# Side-chain recognition between an antibody Fv and a DUF4440 protein

The target is a bacterial DUF4440 domain-containing protein: MNGESMRFSEKWQTAFEARDRPAFCNLIDDDFEFIRHLSGTALGKEEIINIWTKDGPRPERRDYRIVYENDELLVSHQFIHFPNGSSESVLVVMLLKNGKLTRMETGATPMPS

The starting Fv, with its heavy chain (HC) and light chain (LC) each numbered sequentially: VH: QVQLQESGPGLVKPSETLSLTCTVSGFSVSDKHLHWVRQAPGKGLEWLGVIRYFGDTYYNTPFTSRLTISVDTSKNQFSLKLSSVTAADTAVYYCARQRDGTIDHWGQGTLVTVSS VL: EIVLTQSPDFQSVTPKEKVTITCRASQSVITALHWYQQKPDQSPKLLIKHASELFSGIPSRFSGSGSGTDFTLTINSLEAEDAATYYCQQRYILAITFGQGTKLEIK

Co-folded model of the target and the binder:
Amino acid sequence: MNGESMRFSEKWQTAFEARDRPAFCNLIDDDFEFIRHLSGTALGKEEIINIWTKDGPRPERRDYRIVYENDELLVSHQFIHFPNGSSESVLVVMLLKNGKLTRMETGATPMPS
Amino acid sequence: QVQLQESGPGLVKPSETLSLTCTVSGFSVSDKHLHWVRQAPGKGLEWLGVIRYFGDTYYNTPFTSRLTISVDTSKNQFSLKLSSVTAADTAVYYCARQRDGTIDHWGQGTLVTVSS
Amino acid sequence: EIVLTQSPDFQSVTPKEKVTITCRASQSVITALHWYQQKPDQSPKLLIKHASELFSGIPSRFSGSGSGTDFTLTINSLEAEDAATYYCQQRYILAITFGQGTKLEIK
């Protein structure tokens, strides 16, 4: 069966768990934008890789599920618990082109503490 | 080598539409986020808006009702239209390219004067 | 809107002098803060990206530091060609803003 290549979601998860900067550099387009709609934040590739590879306490992801995935789109949902004690219900949309992440948008709903 | 060049009328009458074109070379307008920035004489830089390579636009709040940024991929150009101009719109207008989250290349700039 | 406030607005400087320009953001921009140089009658030119990363081709006498709300551009041994206006710029949110500029003149 000629379907052995890892899905983008699997490569992403592996890089994220390992805090793997070279892997992120290969998975992310140079003109990538991360858009966090709750705060209006818009970050580029270098800024977001620095955040995701930083040592120290890390947001805990719970109940991660893939809503939809193909070669152009990954939609997922999870609950995020931050080191500062706050938490969010987060819907994530990732746009893909040629196996690279070009845009990531999050819609986050703050959760009661 | 990346180049951007602004072109268009240097004089525009009040209440009319200011229209500028940026011709680019060394990259495709469909591959980068593209900005317009202006500078009134003796003043600082003012960001006007962006057209992103996804096709969407985002405009600085004061300009949302008057500004249109668009691309022409066949000519490798993008353009600015600013309607209902006044003397306050007199400025040098720059087109610019974003790469890696920063504006890494700027056009030469073109002065547009709004005068009767 | 994120307001960037530079200091000073203007400074008369001597060649070989160390020059420091500051930029303060009205809210944290983490390291999404960039510096541009604009020489008289020229378009702006990128100097420093991501607060501290020197852009390609920029002399090593330029450096940047800071994160969050307070940022500094340093010219360690000023040269006459560095007479220009310097702008900080944030892109932490979609609405880009520039600082008001800092003009450096020789003498």

All structures and outcomes here are model predictions, not experimental measurements.

## Mutant 1: HC position 52

R to Y at HC position 52 appears highly detrimental to predicted binding. In the starting design, this CDR-H2 arginine forms a salt bridge with target E33, although it also lies near the positive charge of target R103. The mutant cannot be placed reliably on the target, so loss of the charge pair is only a plausible cause. The starting design remains the current lead.

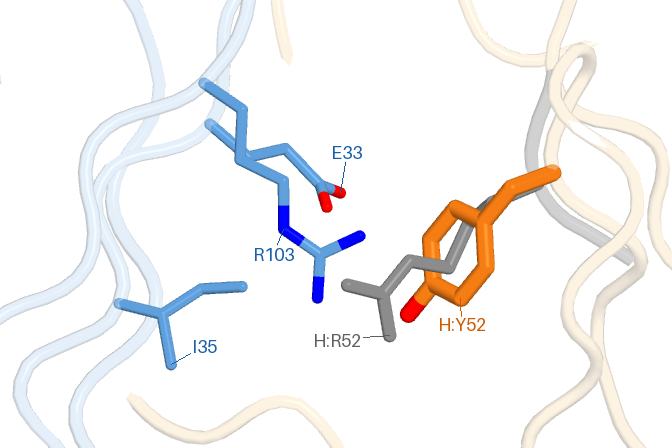
R to Y at HC position 52, overlaid on the earlier pose, with the old side chain gray, the new one orange and target E33, I35 and R103 blue. Throughout, dashed lines are the polar contacts of just the one model drawn; the discussion ignores those that don't recur across predictions.

## Mutant 2: HC position 98 and LC position 50

With Q to R at HC position 98 and H to K at LC position 50, the binder ends up binding far worse in the prediction. In the current lead, HC Q98 in CDR-H3 hydrogen-bonds to target E33, while LC H50 in CDR-L2 rests against target E46 and hydrogen-bonds to E47. Positive charges might seem suited to these acidic partners, but no dependable model of the complex emerges. The effects of the two replacements cannot be separated here, and both are dropped.

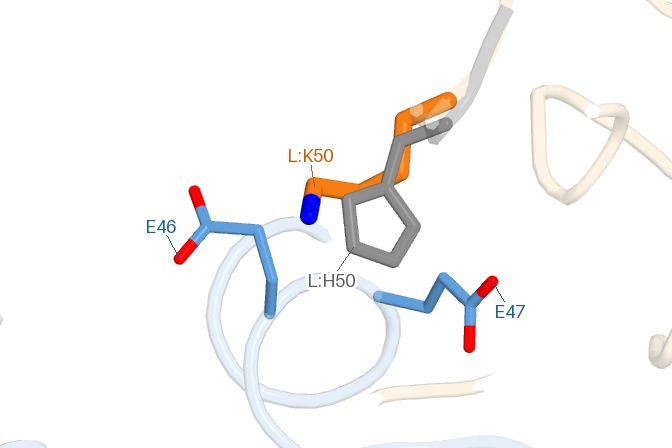
H to K at LC position 50, overlaid on the earlier pose, with target E46 and E47.

## Mutant 3: HC position 53 and LC position 94

The mutant carrying Y to H at HC position 53 and L to W at LC position 94 has a looser predicted grip than the current lead. HC Y53 in CDR-H2 hydrogen-bonds to target D29 and lies against D31 and T102, and LC L94 in CDR-L3 touches target A42. Histidine may lack the tyrosine's reach, or tryptophan may be too bulky, but the mutant's placement is too uncertain to decide. Neither replacement is kept.

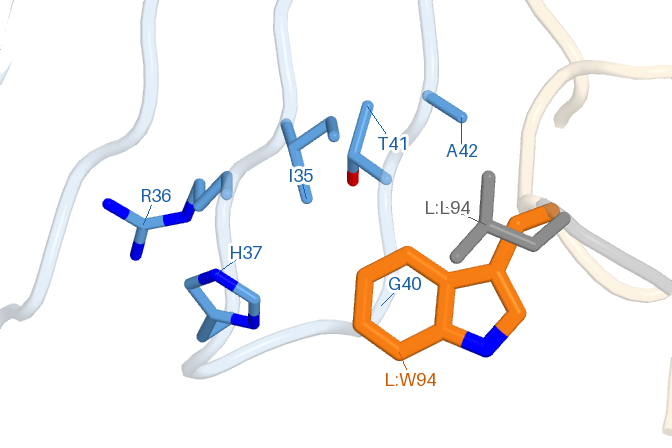
L to W at LC position 94, with target I35, R36, H37, G40, T41 and A42.

## Mutant 4: HC position 100

According to the model, D to M at HC position 100 appears to be neutral. The CDR-H3 aspartate only grazes target D30 and D31. Methionine settles against target D30, and its backbone hydrogen-bonds to D31. Removing a negative charge beside two carboxylates looks favorable, yet the added contacts bring no evident gain, and the current lead stands.

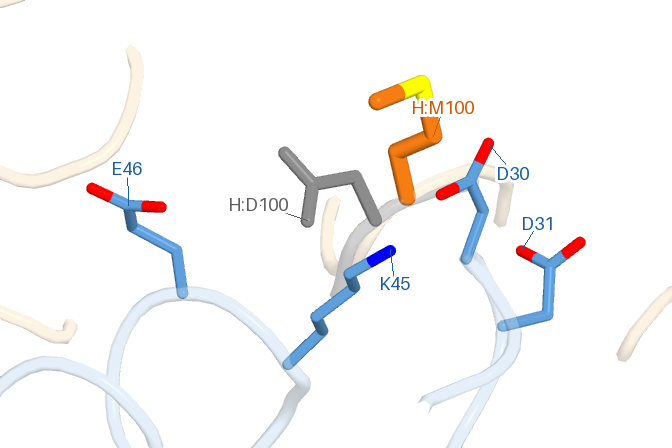
D to M at HC position 100, with target D30, D31, K45 and E46.

## Mutant 5: LC position 53

When introduced into this binder, E to Q at LC position 53 improves predicted binding. The CDR-L2 glutamate has no lasting contact with the target, whereas glutamine hydrogen-bonds to target E46. The two side chains are nearly the same size, so the likely benefit lies in exchanging a carboxylate, which an acidic neighbor repels, for an amide that can donate a hydrogen bond. This mutant becomes the current lead.

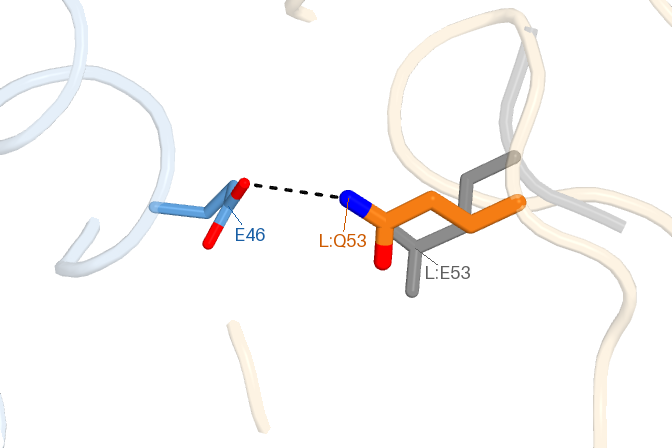
E to Q at LC position 53, with target E46.

## Mutant 6: LC position 32

A to P at LC position 32 probably makes a much worse binder, by the model's estimate. The small CDR-L1 alanine sits against target E47. Proline restricts the backbone and removes its amide hydrogen, which could distort the loop, although there is no trustworthy pose to confirm this. Alanine stays.

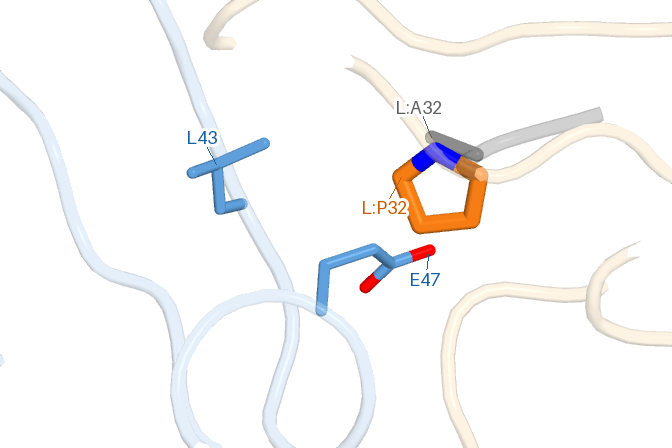
A to P at LC position 32, overlaid on the earlier pose, with target L43 and E47.

## Mutant 7: HC position 33

H to N at HC position 33 appears inconsequential for predicted binding. The CDR-H1 histidine hydrogen-bonds to the backbone of target D31 and leans on E33. Asparagine instead hydrogen-bonds to target E33, and HC Y53 gains a bond to the backbone of target T102. One compact polar group seems able to stand in for another. The current lead keeps histidine.

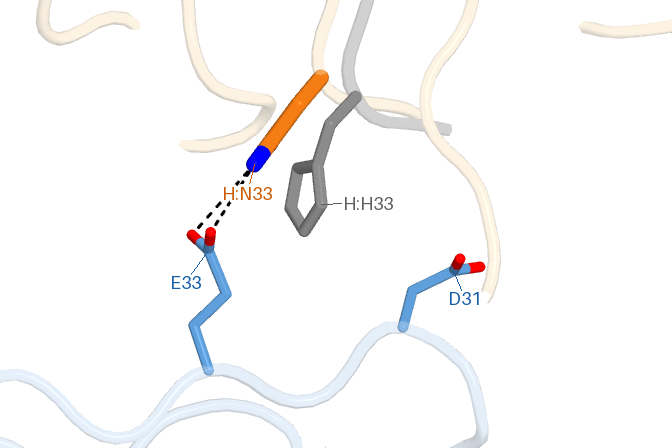
H to N at HC position 33, with target D31 and E33.

## Mutant 8: HC position 33

As for H to Y at HC position 33, the binder ends up with worse computed binding. Tyrosine still touches target E33, but loses the hydrogen bond to the D31 backbone and, unlike asparagine, forms no substitute. HC K32 and Y53 also lose their packing against target D31, as does HC F54 against target T102. The larger ring probably unsettles its neighbors, and it is not carried forward.

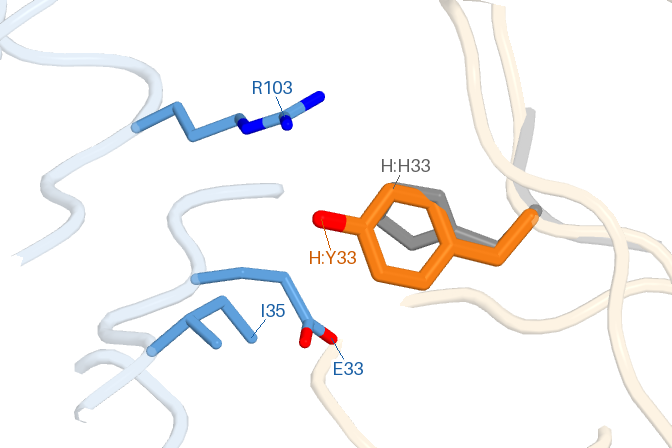
H to Y at HC position 33, with the old binder overlaid on the new pose beside target E33, I35 and R103.

## Mutant 9: HC position 54 and LC position 93

The mutant carrying F to K at HC position 54 and I to S at LC position 93 has a far tighter predicted grip than the current lead. In CDR-H2, phenylalanine lies against target T102 and R103, whereas lysine reaches target L95. In CDR-L3, isoleucine rests on target T41, whereas serine only brushes G40, T41 and A42.

The surroundings adjust as well. HC Y53 gives up packing against target D31 and gains a hydrogen bond to T102, HC Q98 regains its bond to target E33, and LC L94 shifts from target A42 to G40. A flexible cation may suit this largely acidic site, and a smaller residue may let CDR-L3 settle, but neither replacement can be credited alone. Both enter the current lead.

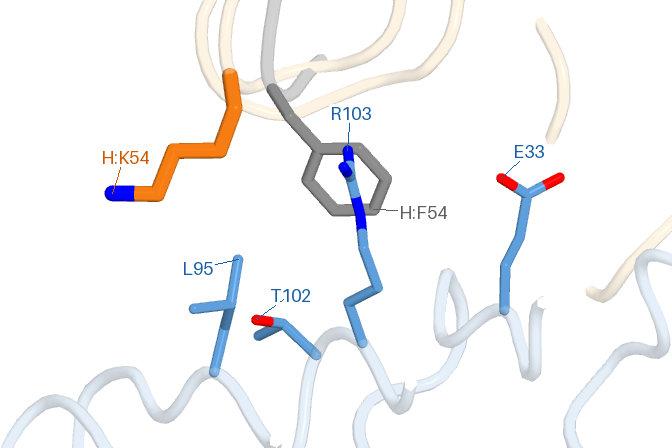
F to K at HC position 54, with target E33, L95, T102 and R103.

## Mutant 10: HC position 52

In the model, R to Y at HC position 52 now appears to be neutral. Tyrosine replaces the salt bridge to target E33 with a hydrogen bond and lies against target R103 without charge repulsion. These contacts may offset the loss of both the bridge and the bond from LC R91 to the target A42 backbone. The contrast with mutant 1 suggests that the cost of a replacement depends on the surrounding sequence. Arginine is retained.

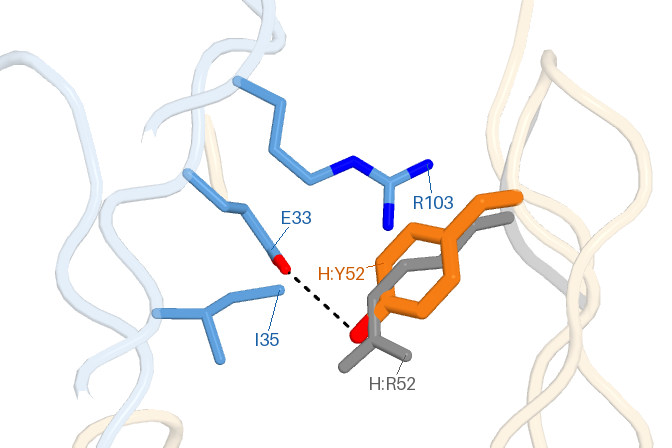
R to Y at HC position 52, with target E33, I35 and R103.

## Mutant 11: LC position 50

When introduced alone, H to K at LC position 50 has little effect on predicted binding. Lysine trades histidine's packing against target E46 and hydrogen bond to E47 for a salt bridge with E46. Among other shifts, salt bridges from HC D31 to target K97 and from HC R99 to target D30 disappear, so gains and losses may cancel. This casts suspicion on HC R98 in mutant 2, although the background has since changed. Histidine stays.

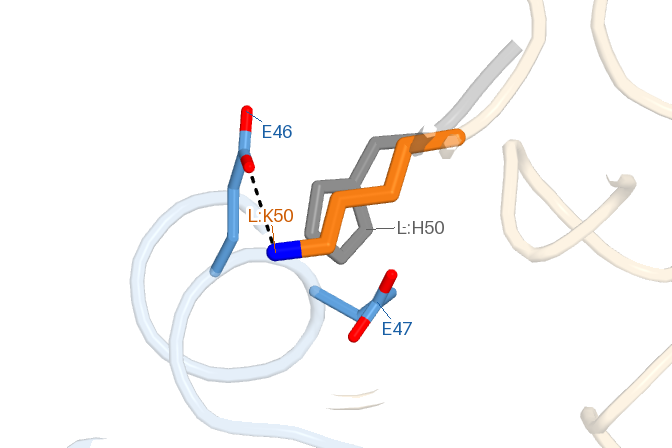
H to K at LC position 50, with target E46 and E47.

## Mutant 12: HC position 52

R to L at HC position 52 is predicted to give a far worse binder. Leucine has no polar group to offer target E33 and makes only glancing contact with I35 and R103. HC D56 also comes near the like charge of target E105, and LC R91 loses its bond to the target A42 backbone. Since a hydrogen-bonding tyrosine is tolerated in this same background, the missing polar link to target E33 is the likeliest cause. The current lead is unchanged.

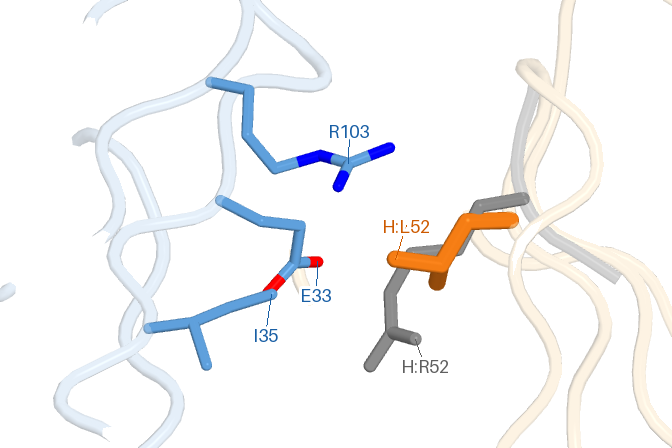
R to L at HC position 52, with target E33, I35 and R103.

## Mutant 13: LC position 91

R to V at LC position 91 appears inconsequential for modelled binding. The CDR-L3 arginine forms a salt bridge with target E33 and a hydrogen bond to the A42 backbone. Valine loses both and scarcely reaches target A42, although LC L94 gains contact there. The contacts do not explain why this costs so little. The current lead keeps arginine.

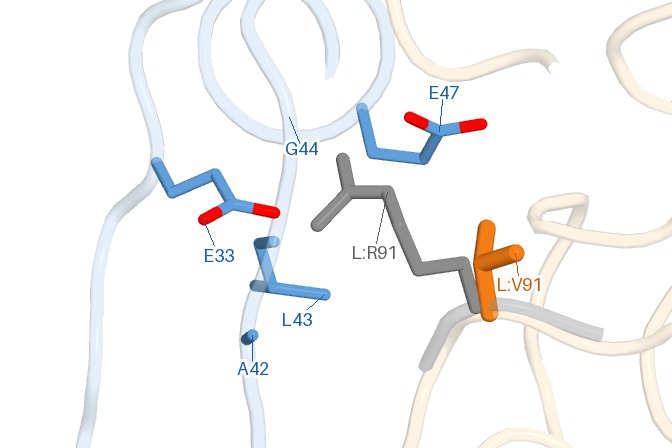
R to V at LC position 91, with target E33, A42, L43, G44 and E47.

## Mutant 14: HC position 100

With D to S at HC position 100, the binder ends up binding better in the prediction. Where aspartate only skims target D30 and D31, serine hydrogen-bonds to D31 through its backbone. HC Y53 regains its bond to target D29 and its packing against D31, and moves its T102 bond to that residue's backbone. The salt bridges of HC D31 and HC R99 are lost.

Relief of charge repulsion may contribute, but methionine also removes the charge and makes the same backbone bond without benefit in mutant 4. The difference may lie in the changed background or in the repositioning of HC Y53. This mutant becomes the current lead.

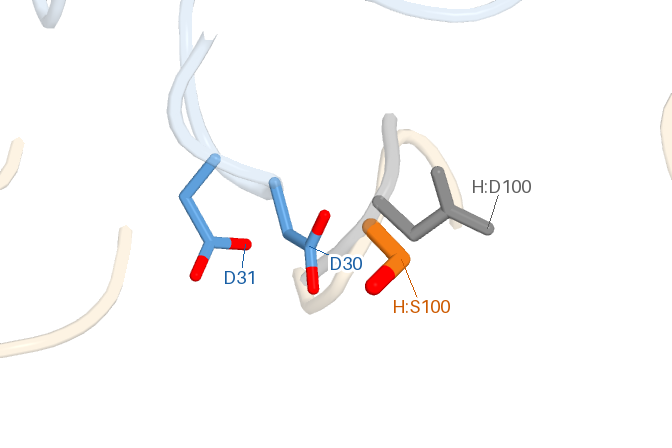
D to S at HC position 100, with target D30 and D31.

## Mutant 15: HC position 52

With R to Y at HC position 52, the mutant's computed grip on the target is looser than before. Arginine now touches target I35 as well as pairing with E33. Tyrosine merely rests against target E33, without the hydrogen bond seen in mutant 10. Bonds from HC Y53 and LC R91 to the target backbone also vanish, as does the contact of HC K54 with target R103. The result again suggests that this position needs a polar link to target E33, and arginine stays.

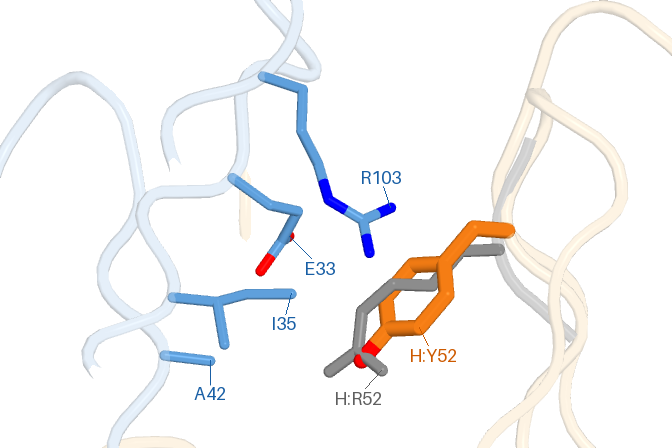
R to Y at HC position 52, with target E33, I35, A42 and R103.

## Mutant 16: LC position 52

By the calculation, S to T at LC position 52 appears to be neutral. Neither side chain makes a persistent contact with the target from this CDR-L2 position, so the extra methyl group presumably has nothing to engage or obstruct. The replacement is not kept.

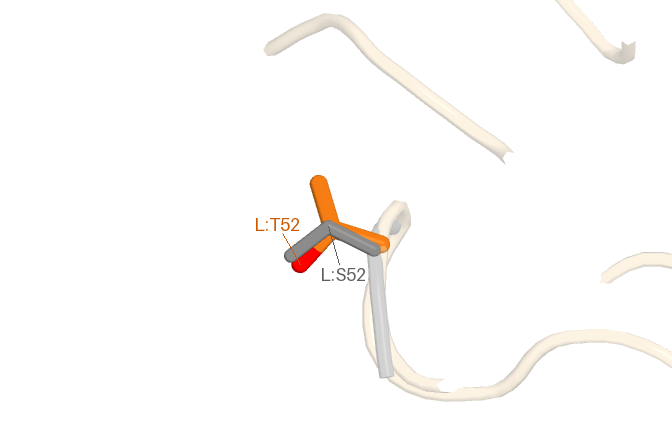
S to T at LC position 52, with no target residue near enough to be drawn.

## Mutant 17: LC position 92

When introduced into the current lead, Y to F at LC position 92 leaves predicted binding about the same. Removing the hydroxyl costs a hydrogen bond to target R36, and nearby LC L94 loses contact with target T41. The CDR-L3 ring still lies against target T41 and L43, however, and the main-chain hydrogen bond with target A42 survives. These preserved contacts probably matter more than the hydroxyl. Tyrosine is retained.

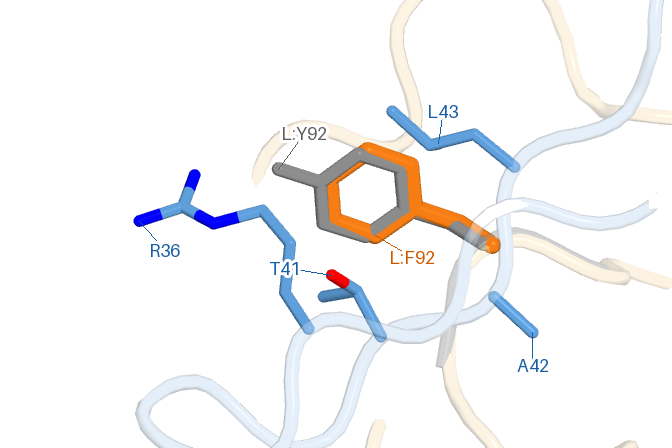
Y to F at LC position 92, with target R36, T41, A42 and L43.

## Mutant 18: HC position 100

S to K at HC position 100 is probably a neutral change, judging by the prediction. Lysine keeps the backbone hydrogen bond to target D31 and adds packing against D30, but forms no salt bridge with either. A positive charge here seems to offer nothing beyond what serine provides, so serine remains.

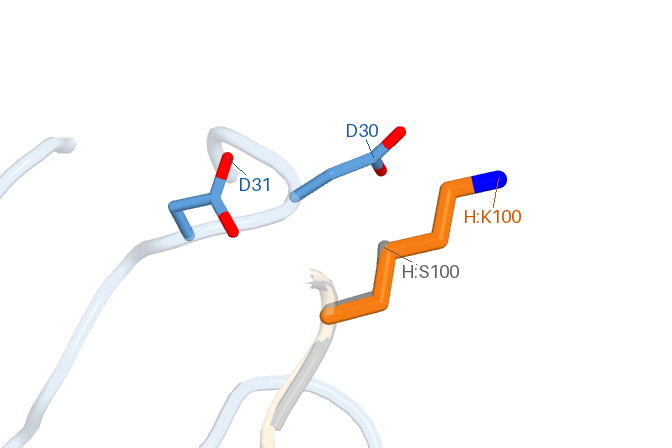
S to K at HC position 100, with target D30 and D31.

## The resulting design

The best design is mutant 14, which is predicted to bind far better than the starting Fv and has a confidently modelled interface. It carries F to K at HC position 54, D to S at HC position 100, E to Q at LC position 53 and I to S at LC position 93.

Its sequence is: VH: QVQLQESGPGLVKPSETLSLTCTVSGFSVSDKHLHWVRQAPGKGLEWLGVIRYKGDTYYNTPFTSRLTISVDTSKNQFSLKLSSVTAADTAVYYCARQRSGTIDHWGQGTLVTVSS VL: EIVLTQSPDFQSVTPKEKVTITCRASQSVITALHWYQQKPDQSPKLLIKHASQLFSGIPSRFSGSGSGTDFTLTINSLEAEDAATYYCQQRYSLAITFGQGTKLEIK

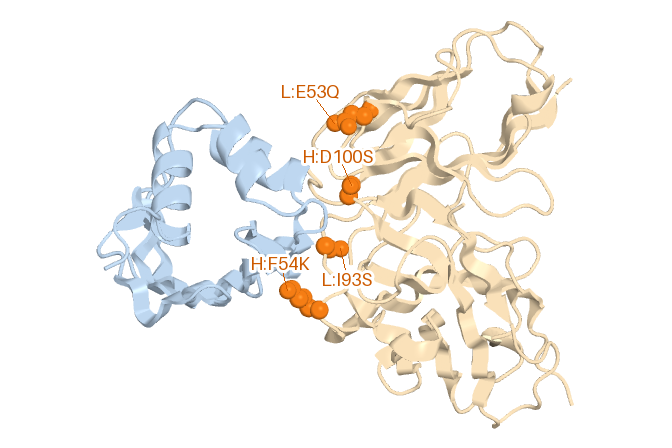
The whole final complex, with the target pale blue, the binder pale orange and the side chains that differ from the start as orange spheres.

## What this target wants from a binder

The predictions favor well-placed hydrogen-bond donors and cations facing two acidic patches on the target, one spanning D29 to E33 and the other comprising E46 and E47. At the first, HC position 52 is best served by arginine paired with target E33. Tyrosine matches it only in the background where it hydrogen-bonds to that glutamate. HC position 33 suits a compact polar residue such as histidine or asparagine, and at HC position 100 serine improves on aspartate, with lysine doing about as well as serine. HC K32, Y53 and Q98 complete this network, while HC D56 pairs with target R103, although none of these four is tested alone.

At the second patch, the models favor glutamine over glutamate at LC position 53, accept histidine or lysine at LC position 50, and strongly prefer alanine to proline at LC position 32. CDR-L3 meets target G40 to L43 through main-chain hydrogen bonds and the packing of LC L94 and an aromatic ring at LC position 92, either tyrosine or phenylalanine. HC K54 and LC S93 are strongly favored as a pair.

The predictions argue against leucine at HC position 52, tyrosine at HC position 33, and the combinations of HC R98 with LC K50 and HC H53 with LC W94. They also give no general reward for positive charge, since a salt bridge can be gained at LC position 50 or lost at LC position 91 with little effect. What they favor is a polar partner that fits its position and leaves the neighboring contacts intact.